# Tuning an antibody Fv against janus-B

The target is the sex-regulated protein janus-B (janB) of *Drosophila pseudoobscura pseudoobscura*. All structures, and all effects on binding, are computed rather than measured.

Target sequence: MKILNCFSLIGQCAKPILRTYTSPAADLLKLPRVDIKEGKLRYLLLSVYIHGETKHARTVVRGWNTDSHDDIYYKNVRAMEKLGLCTKCLGGGKMDNDESARKIKIHGSCKTFGAANHHKTKEILLSSSKYKNFNITVKK

Starting design: VH: EVQLVESGGGLVKPGGSLRLSCAASGFTFSDYSMSWVRQTPEKRLEWVAYISYGGSYTYFPDSVQGRFTISRDNAKNSLYLQMNSLRAEDTAVYYCARETWGDWEGFDYWGQGTTVTVSS VL: DIVMTQTPLSLSVTPGQPASISCKSSQSLLDSDGKTYLNWYLQKPGQSPQLLIYEVSNRFSGVPDRFSGSGSGTDFTLKISRVEAEDVGVYYCMQGTHFPWTFGGGTKVEIK

Predicted starting complex, target first:
């Protein structure tokens, strides 16, 4: 059985199957490794995994146009918990993503979670079809 | 030496249009995001437009949103501000400003400015 | 929009004496990256603004060490330890933490 930190069982009955039920393992495999906006972004590097099963964690990049890294974190934690998945933040930073120039500048840190390994972030971006041909610069 | 030289200012009637230019030299222009900052006759400074180093995204304050557009030509080391539907309150000296290349936010170099006067 | 309030509006200083300029923001300028993007500019008579201090307390290249910045959160100060004739002009604070970026109203410094 799975799945959610916040999942609750009501009695011993499962909810009727009114919709397709997906497993956390399937949902983990479907997660985009990269989900970043265009613009001046804050970003987090997140480890996503099934509760208690960290050997198959996926490291994902999430970058959004928000005033706070915490907004990115809590929005992603809520989304992952709905899928039966745990989230650990590996740090954060900032990106300047100019898609017309095919150029991304990665820098900075997050006060709450520390600086991400920006070179790992670059590696993940270059492994994606959208960003594989970008010039990606990491700055301390 | 970083140089930013604005041009295209002048006298224009309310509702008119004007296009400002900024010629950049002494640095790799395509590596830097750029802004326009204006100074009113009362000496208040107002940021009015931002463009990313490749031109892919732009930002504006509400006061000029929908009336001003910003563009750049990295091959010509040039920045532009298209100002439409001009109002008397747009009367100002307009500066081209370079955003820093690093992890702090602000403008490290400014041009000498070009004067825009909007009056009937 | 973040309102940046400078005091005093003007300052007359005897040469060689210290000067102090206050800048207060309507919201905290602390970014979630742990940095505070509060900058100081000087506009000398007949010139464009020039950067003095970035990120609260860092002097820009070529800025004399008689200029210093301090503060946190919403309260910031620029100090000139010994005012010289070349320091006359209008001083502006600017915040780069929140869009839209905004400037203080300016403080005019004169020699008396």
């Amino acid at each position: 059985m799975k799945i959610l930190n916040c999942f609750s069982l009501i009695g011993q009955c499962a909810k009727p199957i009114l919709r397709t039920y997906t497993s956390p393992a399937a949902d983990l495999l479907k997660l985009p490794r990269v989900d970043i906006k265009e613009g001046k972004l804050r970003y987090l590097l997140l480890s996503v995994y099934i509760h208690g099963e960290t050997k198959h964690a996926r490291t994902v990049v999430r970058g959004w146009n928000t005033d706070s890294h915490d907004d990115i974190y809590y929005k992603n934690v809520r989304a992952m918990e709905k899928l039966g998945l745990c989230t650990k933040c590996l740090g954060g930073g900032k990106m300047d993503n100019d898609e017309s120039a095919r150029k991304i500048k990665i820098h900075g840190s997050c006060k709450t979670f520390g600086a991400a390994n920006h070179h790992k972030t670059k590696e993940i971006l270059l492994s994606s079809s959208k960003y594989k041909n970008f010039n990606i610069t990491v700055k301390k | 030496e970083v140089q930013l030289v604005e041009s295209g200012g002048g006298l224009v009637k309310p509702g008119g249009s004007l296009r400002l230019s900024c010629a950049a030299s002494g640095f790799t222009f395509s590596d830097y995001s750029m802004s326009w900052v204006r100074q009113t006759p009362e000496k208040r400074l107002e940021w009015v437009a931002y463009i990313s180093y490749g031109g892919s995204y732009t930002y504006f304050p509400d006061s000029v949103q929908g009336r001003f557009t910003i563009s750049r030509d990295n091959a010509k080391n040039s920045l532009y501000l298209q100002m439409n539907s001009l109002r008397a309150e747009d009367t100002a000296v307009y500066y081209c400003a370079r955003e820093t290349w690093g992890d702090w936010e602000g403008f490290d170099y400014w041009g000498q400015g070009t004067t825009v006067t909007v009056s009937s | 929009d973040i309102v940046m309030t400078q005091t005093p509006l003007s300052l007359s200083v005897t040469p060689g004496q210290p000067a102090s300029i206050s800048c207060k923001s309507s919201q905290s300028l602390l970014d979630s990256d742990g940095k505070t993007y509060l900058n100081w500019y000087l506009q000398k008579p007949g010139q464009s603004p020039q950067l003095l201090i970035y990120e609260v307390s860092n002097r820009f290249s070529g800025v004399p060490d008689r200029f210093s910045g301090s503060g946190s959160g919403t309260d910031f100060t620029l100090k000139i330890s010994r005012v010289e004739a070349e320091d006359v002009g209008v001083y502006y604070c600017m915040q780069g933490t929140h869009f839209p970026w905004t400037f203080g109203g300016g403080t005019k410094v004169e020699i008396k």

Numbering is sequential along each chain, with no antibody scheme applied. In the starting model, the CDR-H2 loop (heavy Ser52 to Ser56) hydrogen-bonds to target Asp98, and heavy Tyr53 lies against the surrounding surface.

Much of the remaining interface pairs acids with bases. Heavy Glu99 and Glu105 form salt bridges with target Lys40, which is also flanked by aromatic rings. Heavy Asp31 pairs with target Lys103, light Asp31 with target Arg42 and Lys94, and light Asp33 with that same Lys94.

## 1. Heavy Glu99→Tyr

An aromatic residue replaces the CDR-H3 glutamate that pairs with target Lys40. The change is predicted to be neutral and is not kept.

Tyr99 hydrogen-bonds to the same lysine, while heavy Tyr57 and Trp101 gain contact with target Asp96. These gains may offset the lost salt bridge.

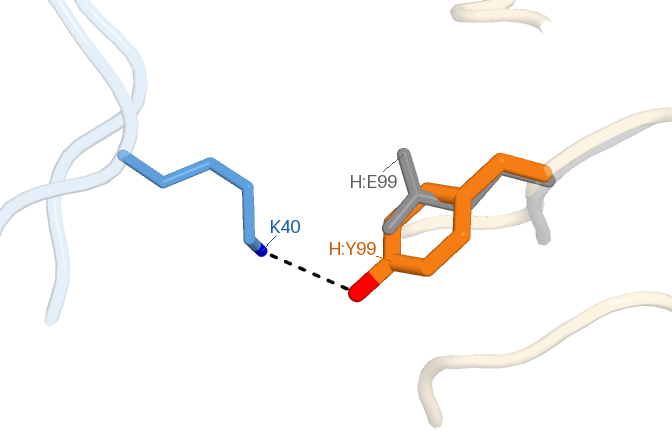
Heavy Glu99→Tyr beside target Lys40, with the old side chain in gray, the new one in orange and the target in blue. Dashes in these pictures mark polar contacts in a single prediction; the text goes by what most predictions agree on, which may be fewer bonds.

## 2. Light Lys35→Arg

This CDR-L1 lysine has no stable partner on the target. The design is expected to be an equivalent binder, so the starting sequence stays.

Arginine finds no partner either. Heavy-chain contacts shift a little, but exchanging two positive residues at an unengaged position probably matters little.

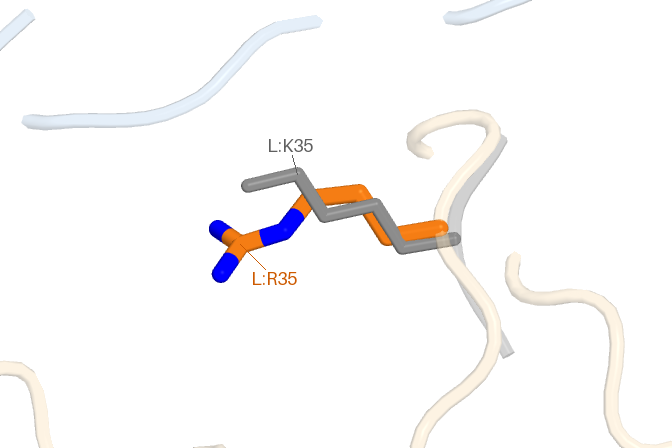
Light Lys35→Arg, with no target residue near enough to show.

## 3. Heavy Glu99→Tyr and Thr100→Glu

Glu99 pairs with target Lys40, while neighbouring Thr100 makes no lasting contact. The design is a better predicted binder and becomes the best design so far.

Tyr99 again hydrogen-bonds to the lysine, heavy Tyr57 bonds to target Asp96, and heavy Trp101 settles against target Lys94 and Met95. Since Tyr99 alone is neutral, Glu100 appears to contribute, independently or together with it. It has no steady partner, so it may act through loop shape or longer-range attraction to this basic surface.

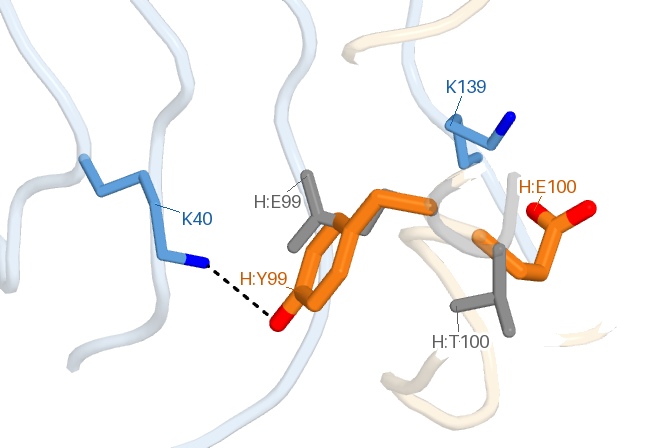
Heavy Glu99→Tyr and Thr100→Glu with target Lys40 and Lys139.

## 4. Heavy Ser33→Thr and Tyr99→Glu

Ser33 in CDR-H1 grazes target Asp96, and Tyr99 hydrogen-bonds to target Lys40. This design is expected to be a far weaker binder and is dropped.

Glu99 regains its salt bridge, but Thr33 makes no stable contact. Heavy Ser56 and Tyr57 lose their hydrogen bonds to target Asp98 and Asp96, respectively. The branched threonine may disturb CDR-H2, or heavy Glu99 and Glu100 may repel each other; this design cannot separate the two.

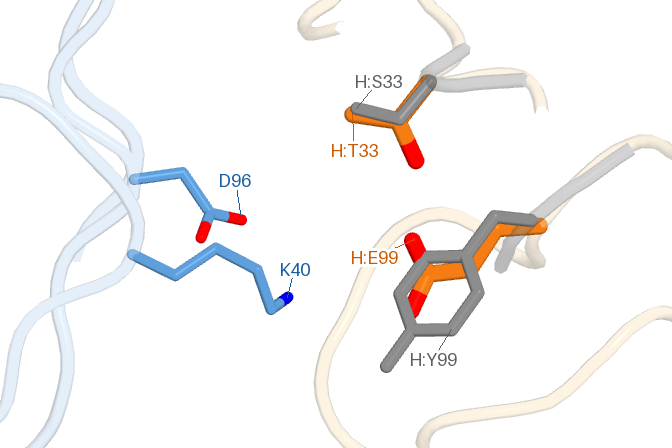
Heavy Tyr99→Glu and Ser33→Thr with target Lys40 and Asp96.

## 5. Heavy Gly106→Ala and light Gly96→Ala

Each chain's third CDR gains a methyl group at a glycine that does not engage the target. The pair is predicted to be slightly deleterious and is not kept.

Neither alanine reaches the target. Heavy Glu100 gains a salt bridge to target Lys139, but heavy Ser56, Tyr99 and Gly102 lose hydrogen bonds, suggesting a small shift of the loops.

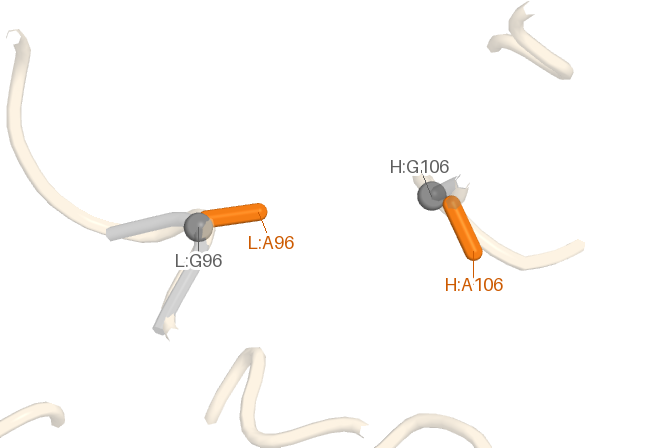
Heavy Gly106→Ala and light Gly96→Ala, with no target residue in drawing range.

## 6. Heavy Glu100→Tyr, Asp103→Glu and Trp104→Leu

Of these CDR-H3 residues, only Asp103 meets the target, brushing His107 and Lys140. The design is a slightly better predicted binder, and all three changes carry forward.

Tyr100 lightly touches target Lys139, Glu103 grazes target His107, and Leu104 has no partner. Heavy Gly102 loses its bond to target His107, and heavy Glu105 and light Tyr37 lose theirs to target Lys94. The contacts do not explain the gain.

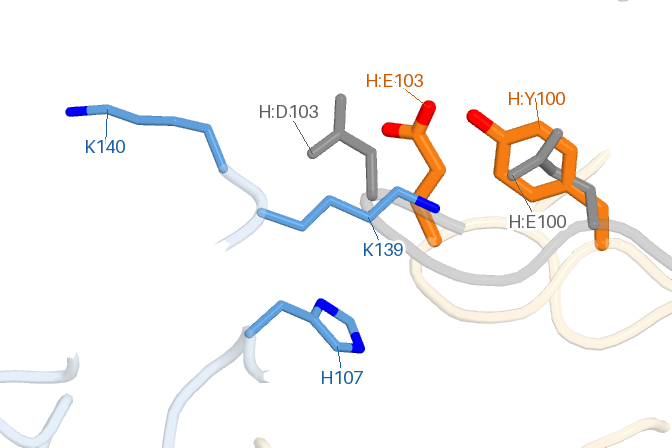
Heavy Asp103→Glu and Glu100→Tyr with target His107, Lys139 and Lys140.

## 7. Heavy Tyr100→Glu and Gly106→Ala

Tyr100 only skims target Lys139, and Gly106 has no partner. Together the changes are predicted to be neutral, leaving design 6 as the best design so far.

Neither new residue holds a contact. The backbone hydrogen bond from heavy Trp101 to target Lys139 disappears, apparently at little net cost.

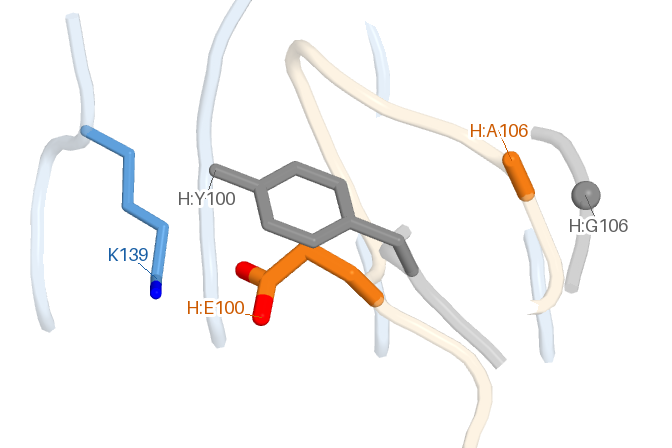
Heavy Tyr100→Glu and Gly106→Ala with target Lys139.

## 8. Heavy Tyr100→Glu, Glu103→Asp and Gly106→Ala

The preceding pair returns, along with a shorter acid in place of Glu103, which grazes target His107. The result is a slightly poorer predicted binder than design 6 and is set aside.

Glu100 forms a salt bridge with target Lys139, and Asp103 brushes target Lys140. Only position 103 differs from design 7, suggesting a mild preference for the longer acid.

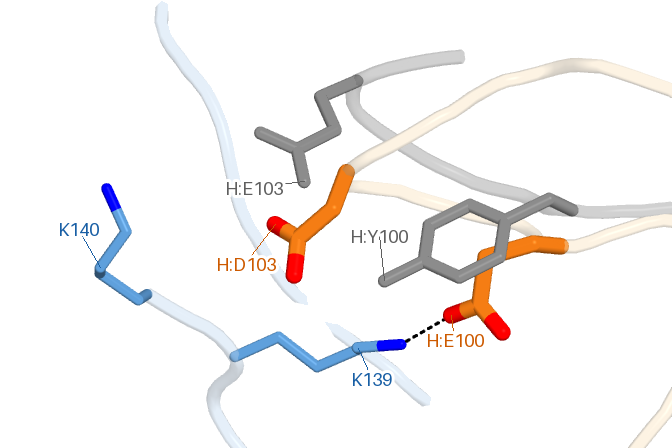
Heavy Glu103→Asp and Tyr100→Glu with target Lys139 and Lys140.

## 9. Light His98→Arg

His98 in CDR-L3 makes no persistent target contact. The design is expected to be a comparable binder, and histidine stays.

Arginine reaches the backbone of target Asp67 with a hydrogen bond. The cost of ordering a long, flexible side chain may cancel that benefit.

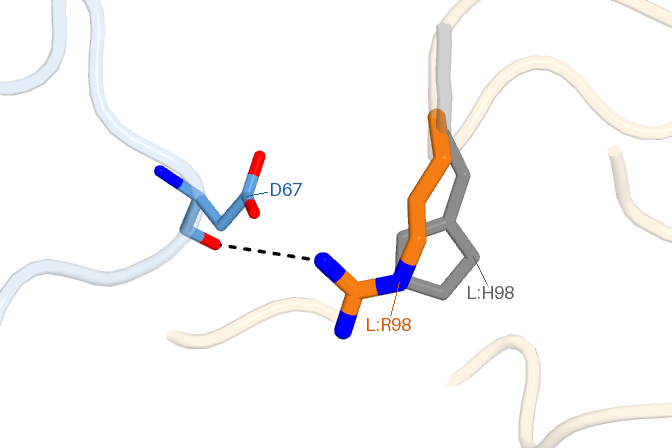
Light His98→Arg with target Asp67.

## 10. Heavy Tyr100→Glu and Gly106→Ala, light Phe99→Tyr

Heavy Tyr100 skims target Lys139, while heavy Gly106 and light Phe99 have no steady contact in the best design so far. The combination is predicted to be neutral and is not adopted.

Glu100 only brushes that lysine, and heavy Trp101 again loses its bond to it. Light Tyr99 finds no partner, and comparison with design 7 suggests that its hydroxyl adds little.

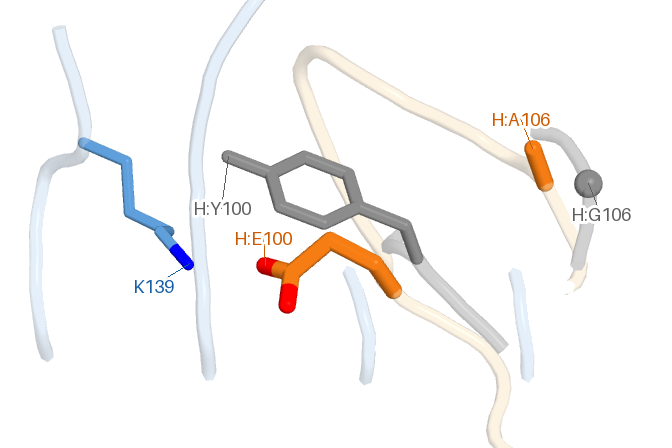
Heavy Tyr100→Glu and Gly106→Ala, shown with target Lys139.

## 11. Heavy Tyr100→Glu, light Thr97→Glu and Phe99→Tyr

Light Thr97 in CDR-L3 just reaches target Arg42, heavy Tyr100 skims target Lys139, and light Phe99 is unengaged. This design is expected to be a stronger binder and becomes the best design so far.

Glancing contacts become salt bridges: light Glu97 with target Arg42, and heavy Glu100 with target Lys139. Light Tyr37 regains its bond to target Lys94, while light Tyr99 grazes target Lys40 and heavy Tyr59 stops packing against it. Glu97 is a plausible source of the gain, but design 10 also differs at heavy position 106, so its effect is not isolated.

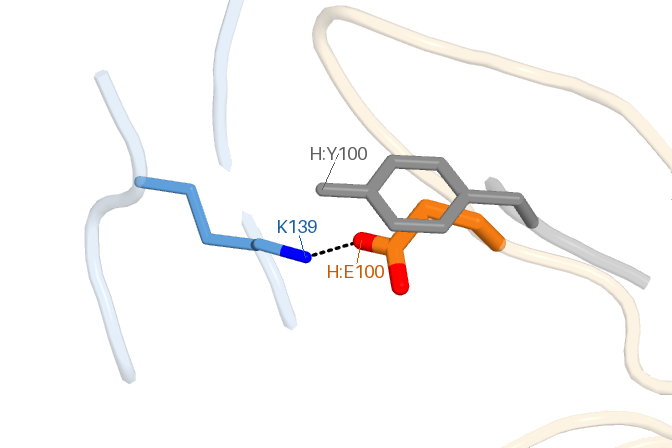
Heavy Tyr100→Glu with target Lys139.

## 12. Heavy Gly106→Ala, light Lys35→Arg and Gly96→Ser

Neither glycine engages the target, and light Lys35 now brushes target His107. The changes are predicted to be neutral and are not carried forward.

Arg35 keeps the same faint contact, while Ala106 and Ser96 add none. The unchanged interface probably accounts for the result.

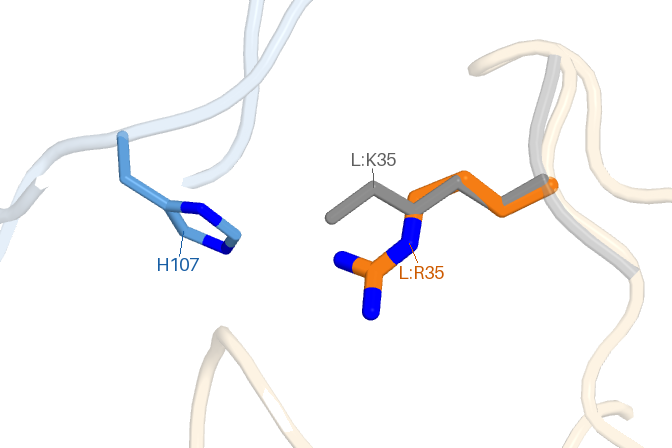
Light Lys35→Arg with target His107.

## 13. Heavy Ser56→Lys and Glu105→Tyr

Ser56 hydrogen-bonds to target Glu38, Asp98 and Ser100, and Glu105 pairs with target Lys40. The design is a far poorer predicted binder and is discarded.

The model cannot place this antibody reliably, so its new contacts are unknown. Lysine may be too large for the serine's polar niche, and tyrosine removes a complementary charge. Either change or both could be responsible.

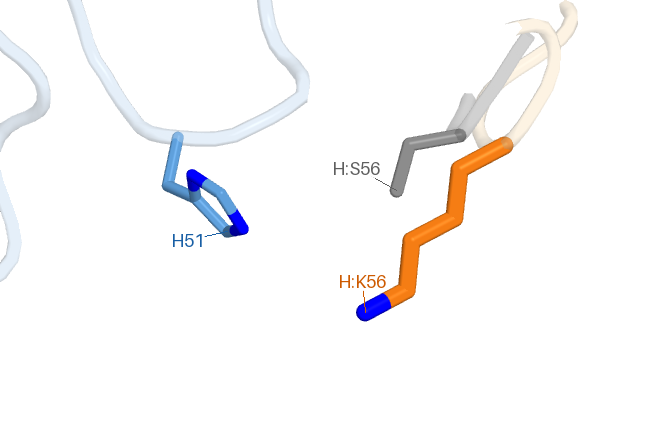
Heavy Ser56→Lys with target His51, with the previous binder superimposed on the new pose.

## 14. Heavy Glu103→Lys and light Asp31→Thr

Heavy Glu103 lightly touches target His107 and Lys140, while light Asp31 forms salt bridges with target Arg42 and Lys94. The pair is predicted to be deleterious and is not kept.

Heavy Lys103 rests against target His107, but light Thr31 only grazes target Arg42 and Lys111. CDR-H2 contacts also rearrange, with heavy Ser56 losing hydrogen bonds. Removing acids and adding a positive charge probably suits this basic surface poorly, although each change's share is unknown.

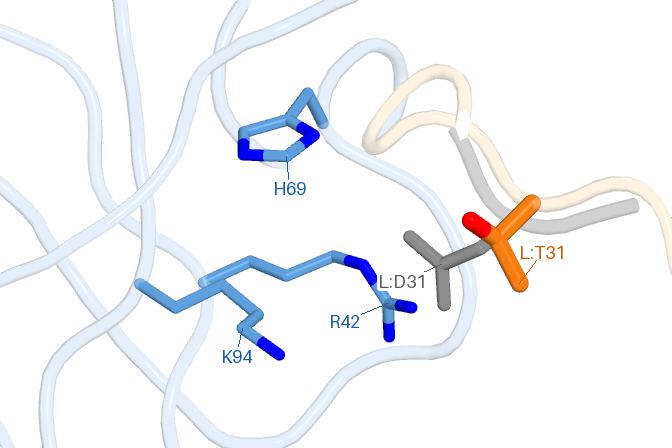
Light Asp31→Thr with target Arg42, His69 and Lys94.

## The resulting design

Design 11 is the best overall and a far better predicted binder than the start, with a confidently modelled interface. It carries heavy Glu99→Tyr, Thr100→Glu, Asp103→Glu and Trp104→Leu, plus light Thr97→Glu and Phe99→Tyr.

Final sequence: VH: EVQLVESGGGLVKPGGSLRLSCAASGFTFSDYSMSWVRQTPEKRLEWVAYISYGGSYTYFPDSVQGRFTISRDNAKNSLYLQMNSLRAEDTAVYYCARYEWGELEGFDYWGQGTTVTVSS VL: DIVMTQTPLSLSVTPGQPASISCKSSQSLLDSDGKTYLNWYLQKPGQSPQLLIYEVSNRFSGVPDRFSGSGSGTDFTLKISRVEAEDVGVYYCMQGEHYPWTFGGGTKVEIK

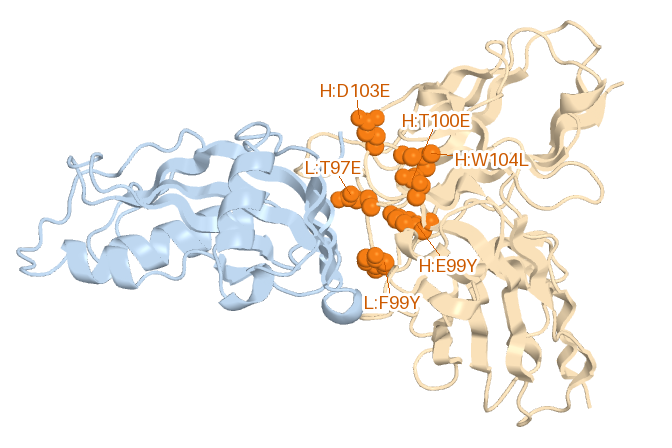
The whole final complex, with the target in pale blue, the binder in pale orange and side chains that differ from the start as orange spheres.

## What janus-B wants from a binder

The predictions favor acids that reach the target's basic side chains. Heavy Asp31, Glu100 and Glu105 meet target Lys103, Lys139 and Lys40, respectively, while light Asp31, Asp33 and Glu97 cover target Arg42 and Lys94. At heavy position 99, a hydrogen-bonding tyrosine can replace the acid.

The favored model also keeps small residues at heavy 52 and 54 to 56, which hydrogen-bond to target Asp98, and a serine at light 32 against target His69. Aromatic heavy Tyr50, Tyr53, Tyr57 and Trp101 supply the packing. Most of these positions are never varied, so their roles rest on modelled contacts.

The predictions disfavor combinations that strip salt-bridging acids while enlarging heavy Ser56 or adding positive charge, as well as heavy Thr33 combined with glutamates at heavy 99 and 100. Conservative swaps at unengaged positions generally offer little, and a new hydrogen bond or salt bridge does not by itself ensure stronger predicted binding.